# Fitting a nanobody to a bacterial copper chaperone

The nanobody covers a mostly helical surface on its target, a bacterial copper chaperone. The patch is rich in alanine, with lysine, asparagine, serine and threonine supplying polar groups. All structures and binding effects described here are computed, and none has been measured.

Target sequence: MITLTIPNMTCGGCAKSVTKALLNVDAQAQIETDPTTRKVQVKSNIEESTLRTALSAAGYPADPA

Starting nanobody: QVQLVESGGGLVQAGGSLRLSCVVSGSISSNVVMGWYRQAPGKQRELVAAIYSGVPPAYVDSVKGRFTISKDNAKKTVYLQMNSLKPEDTADYFCNLLDLDSDDGFVWGQGTQVTVSS

Modelled complex:
């Protein structure tokens, strides 16, 4: 389980886009978003660096660890 | 609906180059992320590169400096320029479309095989 902070994820619509971007990489991922805190919790077998790459490519770069 | 057709795969010697093309047909919004994924025998499909309007292209570490993703909006085509190819780049390469405005989200092409011989 990793936690990412995504400054651009400011609303429910943005949270849906973040979720779609992550599921595109790993359809088995378990994802919880909180646009109020701008945090996303992800459980996935995919490397964190690849998940971060997918988020950046969708316009939702995560803050550095 | 939206369809993706890849082309440009083939057999190439290590150190060589190939350019893959992905033509998008059908009606799509402007809010889409295009990407290339690859799947080697016995492995899971992995992200290679992705492109989205207004955002720098993104690459996984194993291809940075060797591969370039680009897009021609007039032709509705996404390219993957692959240089300095290595045998470990051997895989089926799949075009992917993520529509951020659609509930159906994901479209995949049928793939194009790239084989890099040593």
């Amino acid at each position: 389980m990793i936690t990412l902070t995504i400054p651009n994820m400011t609303c429910g619509g943005c949270a849906k886009s973040v979720t779609k971007a992550l599921l595109n990489v790993d359809a088995q991922a378990q994802i919880e978003t909180d646009p109020t805190t701008r945090k996303v919790q992800v459980k996935s077998n995919i490397e964190e660096s690849t998940l971060r790459t997918a988020l950046s490519a969708a316009g939702y770069p995560a803050d550095p660890a | 609906q939206v369809q993706l057709v890849e082309s440009g795969g083939g057999l190439v010697q290590a150190g060589g180059s190939l350019r893959l093309s992905c033509v998008v047909s059908g009606s799509i919004s402007s809010n889409v992320v295009m990407g290339w994924y690859r799947q080697a025998p016995g492995k899971q499909r992995e992200l290679v590169a992705a492109i989205y309007s207004g955002v720098p292209p993104a690459y996984v570490d194993s291809v940075k400096g060797r591969f370039t993703i680009s897009k021609d909006n007039a032709k509705k085509t996404v390219y993957l320029q692959m240089n300095s190819l290595k045998p470990e780049d051997t895989a089926d390469y799949f075009c992917n479309l993520l529509d951020l405005d659609s509930d159906d989200g994901f479209v995949w092409g049928q793939g194009t095989q790239v084989t890099v011989s040593s």

Numbering runs sequentially along each chain, not by an antibody scheme. At the start, the binder's CDR3 loop meets the target between S17 and N24, while CDR1, CDR2 and framework residue L47 cover the target's stretch from T50 to G59. Each step is compared with the reference, the best design so far, and swaps carry forward only when they improve on it.

## Step 1: N96→T and L100→I

Both swaps fall in CDR3, where N96 hydrogen-bonds to target N24, and L100 rests against target S17 and makes a backbone hydrogen bond to target K20. The variant is a far poorer predicted binder and is discarded. It cannot be placed reliably on the target. Threonine may be too short to reach N24, or isoleucine's branching may distort the loop, but the effects cannot be separated.

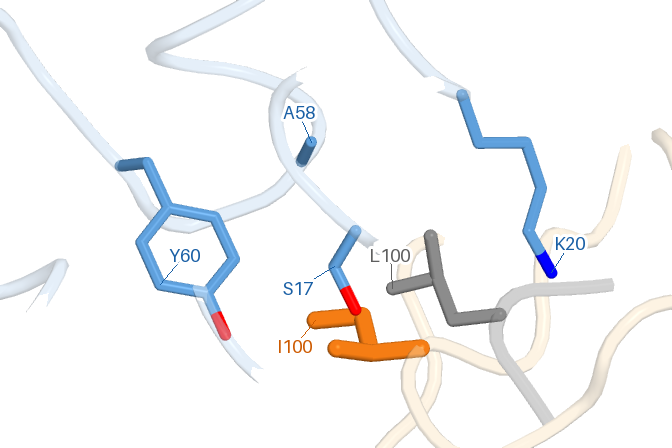
L100→I beside target S17, K20, A58 and Y60, with the old side chain gray, the new one orange and target residues blue. Each close-up shows one of several predicted models, with close polar atoms joined by dashes; only those that persist from model to model count as bonds in the text.

## Step 2: A50→V and L98→D

A50 in CDR2 grazes target A57, and L98 in CDR3 lies across target K20, A21 and N24. Together the swaps are computed to be highly unfavorable, and both are dropped. No dependable binding arrangement emerges. Burying aspartate's charge where leucine sat is a plausible cost, although valine may contribute.

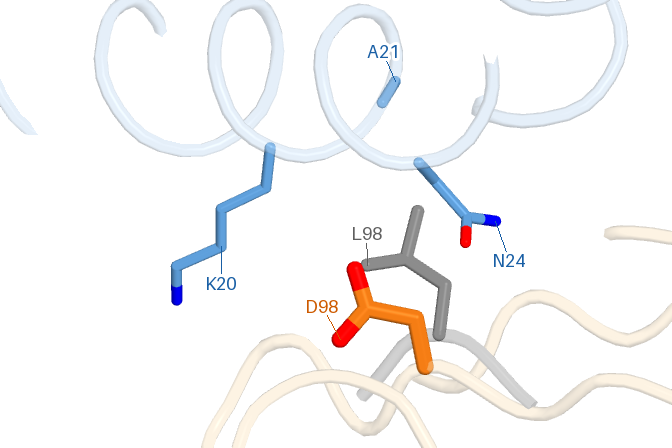
L98→D near target K20, A21 and N24, with the variant laid onto the earlier design's pose.

## Step 3: V55→G

This swap removes a CDR2 side chain that only brushes target S56, A57 and G59. Predicted binding is about the same, so the reference stands. Glycine makes no lasting contact, and binder Y52 loses touch with target G59, suggesting that these contacts matter little here.

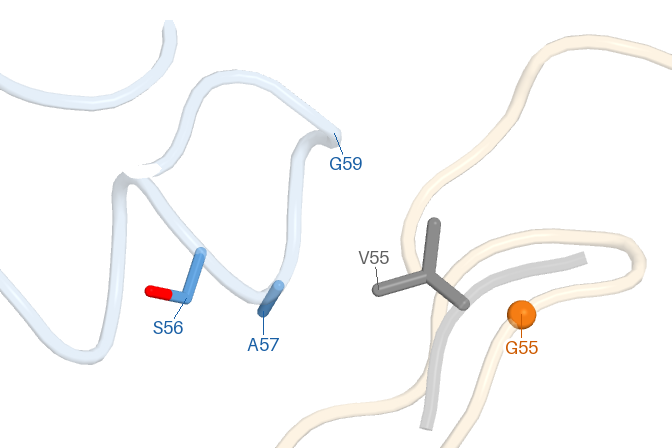
V55→G beside target S56, A57 and G59.

## Step 4: V55→F

The same valine, at the fringe of target S56, A57 and G59, now becomes an aromatic residue. The swap is computed to be roughly neutral and is not kept. Phenylalanine leans on target G59, apparently adding little at this edge of the interface.

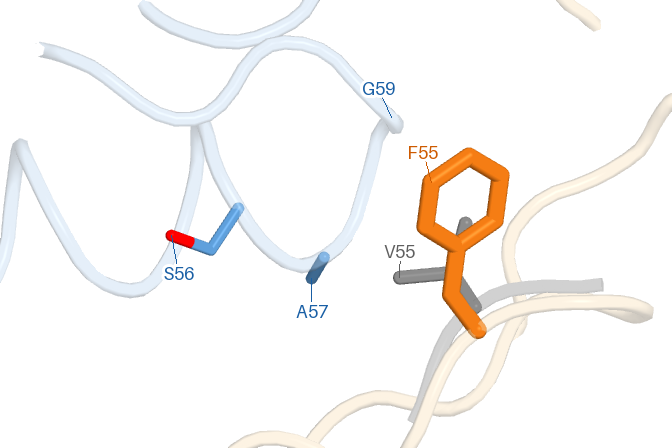
V55→F beside target S56, A57 and G59.

## Step 5: L100→F

Binder L100, which touches target S17 and forms a backbone hydrogen bond to target K20, becomes phenylalanine. The result is a better predicted binder and becomes the reference.

F100 preserves those interactions and also presses against target K20 and A58. Binder V55 settles against target A57 and G59, while binder Y52 leaves G59. The broad ring probably helps by spanning both target segments, covering an alanine methyl group and the hydrocarbon part of the lysine.

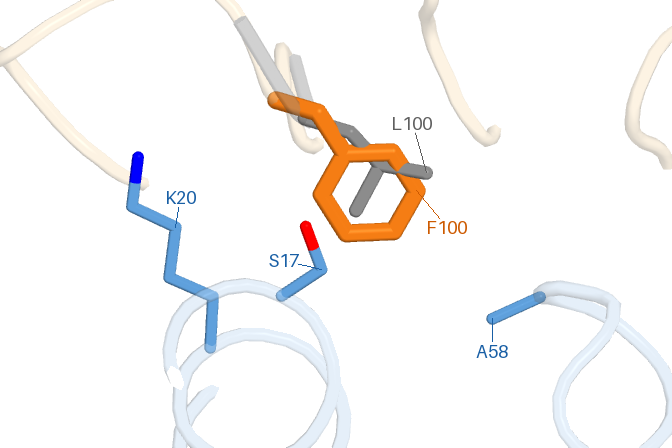
L100→F with target S17, K20 and A58.

## Step 6: F100→S

Small, polar serine replaces the binder ring that covers target S17, K20 and A58. This design is expected to be a much weaker binder, so F100 stays. The modelled complex is too uncertain to read for contacts. Serine could still form a backbone hydrogen bond, which points to lost nonpolar surface as the likely cause.

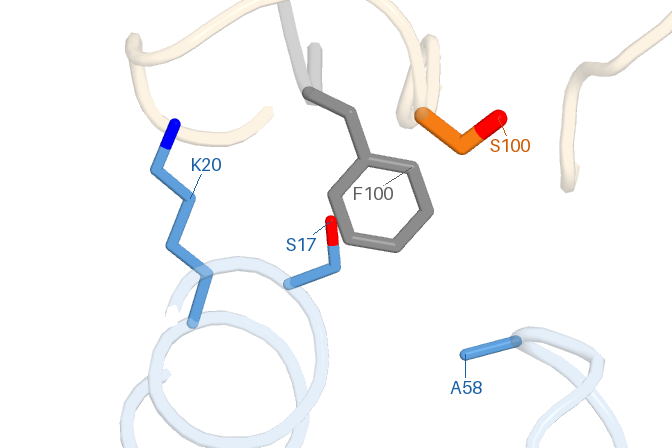
F100→S with target S17, K20 and A58.

## Step 7: D99→N and F106→W

In CDR3, D99 has only a glancing contact with target K20, whereas F106 sits against target K20, L23 and N24. The pair is computed to be strongly unfavorable and is set aside. No trustworthy placement is found, and this step alone cannot distinguish the lost charge from the enlarged ring.

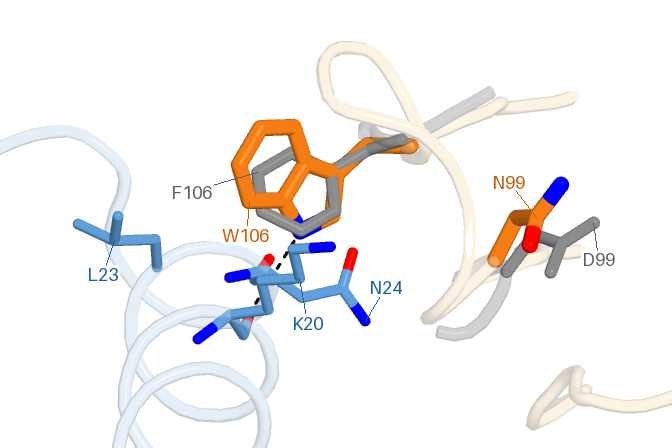
F106→W and D99→N near target K20, L23 and N24.

## Step 8: N96→R

Binder N96, the hydrogen-bond partner of target N24, becomes a long, positively charged arginine. A far poorer predicted binder results, and N96 is retained. The variant has no convincing docked structure. Arginine probably overshoots a spacing that suits asparagine, and a need for that precise reach would also fit the threonine variant in step 1.

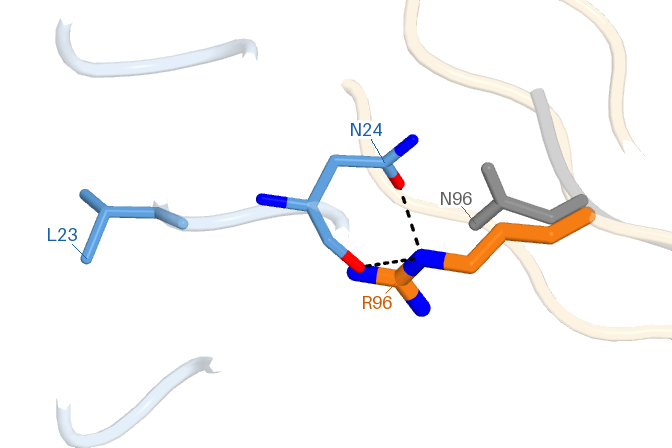
N96→R near target L23 and N24.

## Step 9: F106→W

Tryptophan again replaces binder F106 against target K20, L23 and N24, this time with binder D99 intact. The variant is expected to be a much weaker binder and is rejected. Its position on the target is again uncertain, perhaps because the larger ring cannot fit. This swap is enough to account for step 7, leaving the effect of D99→N unknown.

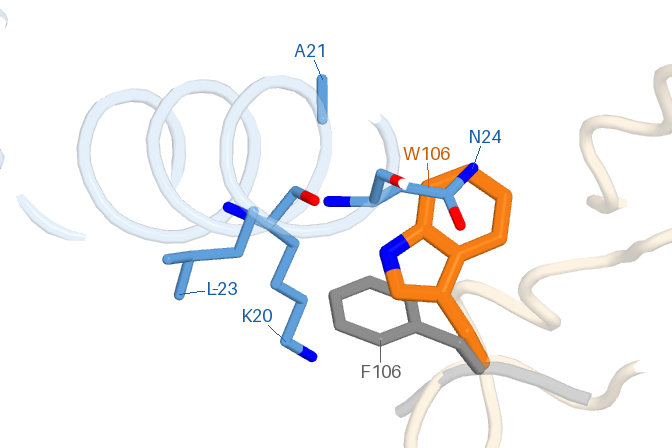
F106→W near target K20, A21, L23 and N24, with the variant laid onto the earlier design's pose.

## Step 10: Y52→P

Y52 in CDR2 rests on target A58. Replacing it with proline is computed to be unfavorable, and the reference is unchanged. Proline touches target A57, but binder V33 loses target A58, and binder V55 loses target A57 and G59. Proline restricts the backbone and lacks an amide hydrogen, so it may reshape the loop and displace its neighbors.

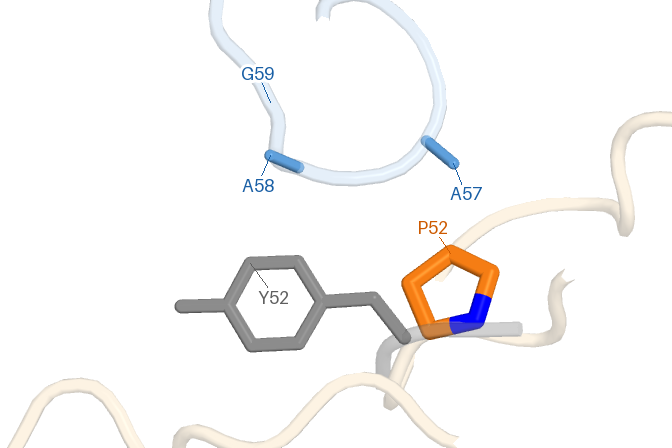
Y52→P beside target A57, A58 and G59.

## Step 11: Y52→N and F106→P

Two binder aromatics change together: Y52, on target A58, and F106, on target K20, L23 and N24. The combination is expected to be a stronger binder, and both swaps enter the reference.

N52 hydrogen-bonds to the backbone of target A57, while P106 merely skims target N24. Binder V33 shifts from target A58 to A57, binder A58 gains target T53, and binder L98 loses target A21. The backbone hydrogen bond to target K20 passes from binder F100 to D99. The bond from N52 may drive the gain, but this step cannot assign credit. It does show that the ring at binder position 106 is dispensable in this setting.

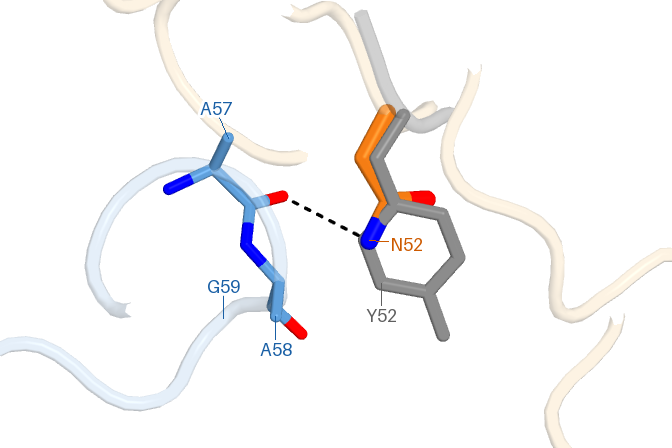
Y52→N beside target A57, A58 and G59.

## Step 12: N52→F

Phenylalanine replaces binder N52, whose amide bonds to the backbone of target A57. This makes a poorer predicted binder, so N52 remains. The ring lies on target A58, binder V33 moves back from target A57 to A58, and the bond to target K20 returns from binder D99 to F100. Nonpolar contact seems not to compensate for losing the compact amide.

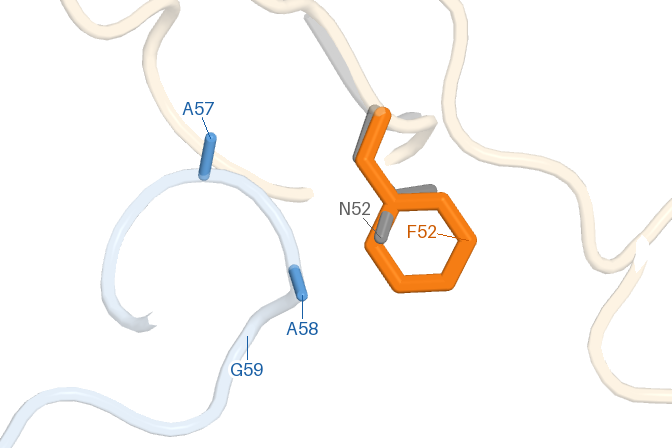
N52→F beside target A57, A58 and G59.

## Step 13: F100→N

Binder F100, now covering target S17, K20, A21 and A58, becomes asparagine. The swap is computed to be unfavorable and is not adopted. N100 makes only faint contact with target S17, K20 and A58. Binder V33 gains target A58 and binder Y37 gains target N24, but binder N52 loses its hydrogen bond. As with serine, a smaller polar side chain appears unable to cover this patch.

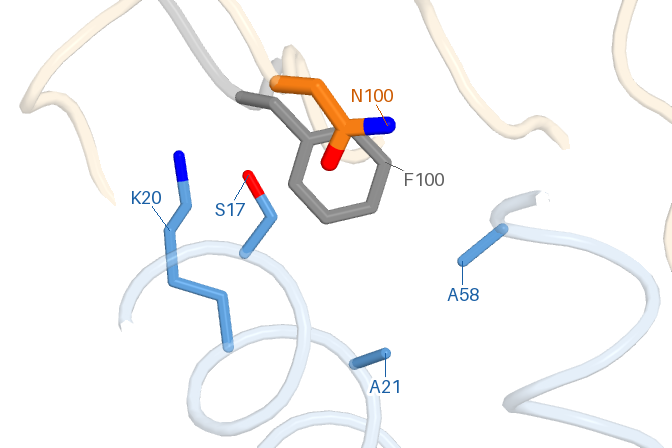
F100→N with target S17, K20, A21 and A58.

## Step 14: N52→Y

Binder N52, bonded to the backbone of target A57, reverts to tyrosine while P106 stays. The revertant is expected to be a weaker binder and is dropped. Its contacts change as in step 12: the ring and binder V33 meet target A58, and binder F100 regains the bond to target K20.

This comparison isolates position 52. With P106 present, asparagine is favored over tyrosine, probably because it is small and can bond to the target backbone. Whether P106 itself helps remains open.

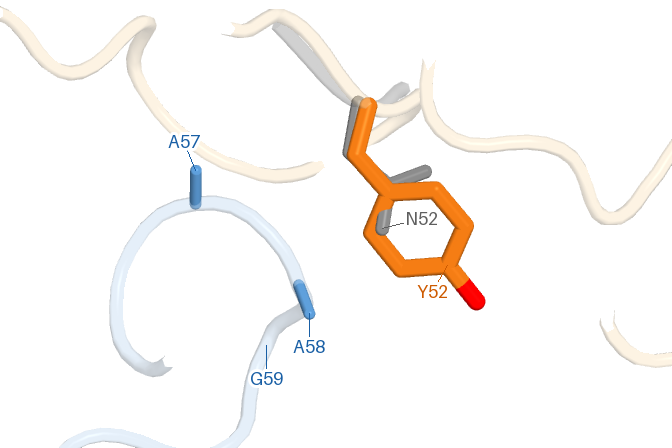
N52→Y beside target A57, A58 and G59.

## Step 15: V33→L

V33 in CDR1 touches target A57, and leucine extends it by one carbon. The new design is a better predicted binder and takes over as the reference.

L33 reaches both target A57 and A58, between which valine had alternated, and this fuller coverage likely explains the gain. The backbone bond to target K20 moves from binder D99 to F100. Binder N52 loses its bond to target A57, so that bond is apparently not essential.

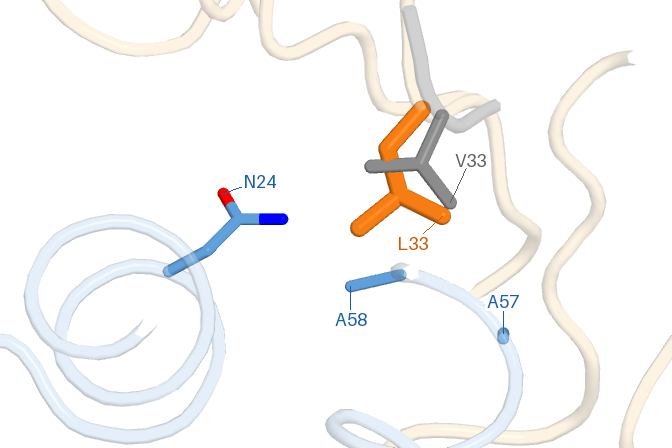
V33→L with target N24, A57 and A58.

## Step 16: A50→L

Binder A50, in marginal contact with target A57, grows into leucine. Expected binding strength is essentially unchanged, and alanine is kept. L50 meets target A54 and A57, and binder N52 recovers its hydrogen bond. However, binder L47, V55 and A58 lose target A54, G59 and T53, respectively, so gains and losses may cancel.

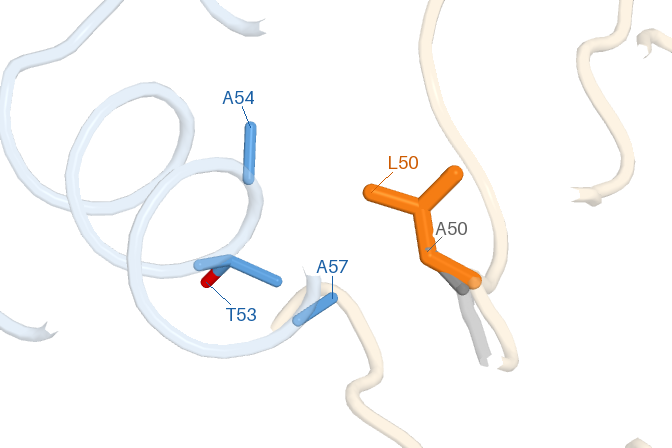
A50→L beside target T53, A54 and A57.

## Step 17: I28→T and P57→A

Neither I28 in CDR1 nor P57 in CDR2 has a persistent contact with the target. The pair is computed to be about neutral and is not carried forward. The replacements also stay clear of the target, consistent with both positions lying outside the interface.

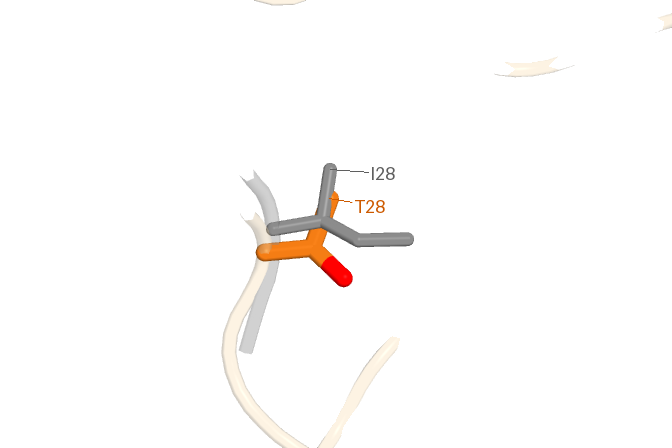
I28→T, with no target residue close enough to be drawn.

## Step 18: L98→Y

Tyrosine replaces binder L98, which lies against target K20 and N24. The variant is a poorer predicted binder, so leucine stays. Y98 touches the same residues, and binder L33 gains target A21. The contacts do not explain the decline.

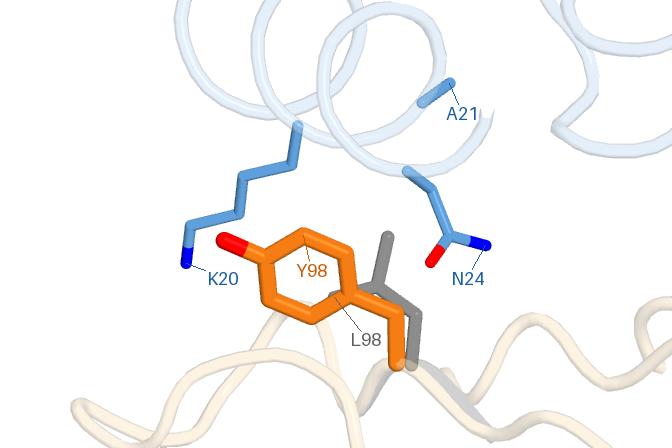
L98→Y near target K20, A21 and N24.

## What this target wants from a binder

The best design is the reference from step 15, carrying V33→L, Y52→N, L100→F and F106→P. It is a far better predicted binder than the starting nanobody, and its interface is modelled with confidence.

Final nanobody: QVQLVESGGGLVQAGGSLRLSCVVSGSISSNVLMGWYRQAPGKQRELVAAINSGVPPAYVDSVKGRFTISKDNAKKTVYLQMNSLKPEDTADYFCNLLDFDSDDGPVWGQGTQVTVSS

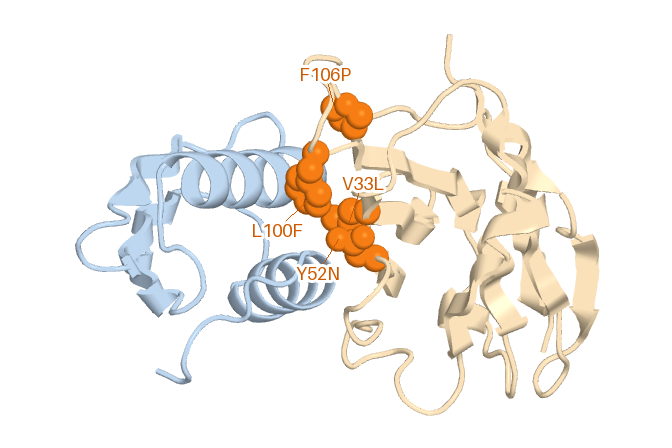
The whole final complex, with the target pale blue, the binder pale orange and side chains that differ from the start as orange spheres.

The predictions favor nonpolar side chains large enough to cover the target's alanines. Binder F100 spans target S17, K20, A21 and A58, and binder L33 covers target A57 and A58. Binder L98 lies along target K20 and N24, while binder L47, V55 and A58 complete the coverage between target T50 and G59.

They also favor compact polar groups. Binder N96 hydrogen-bonds to target N24, alongside backbone bonds from binder F100 and S102 to target K20. At binder position 52, asparagine is preferred to an aromatic ring, although its hydrogen bond is absent from the final model.

In the binder, the predictions argue against small polar residues at 100, arginine at 96, tyrosine at 98, proline at 52 and tryptophan at 106. Threonine at 96 and aspartate at 98 are suspect, but appear only in paired swaps. Extra bulk at 50 or 55 brings no computed benefit, so a new contact does not by itself make a better design.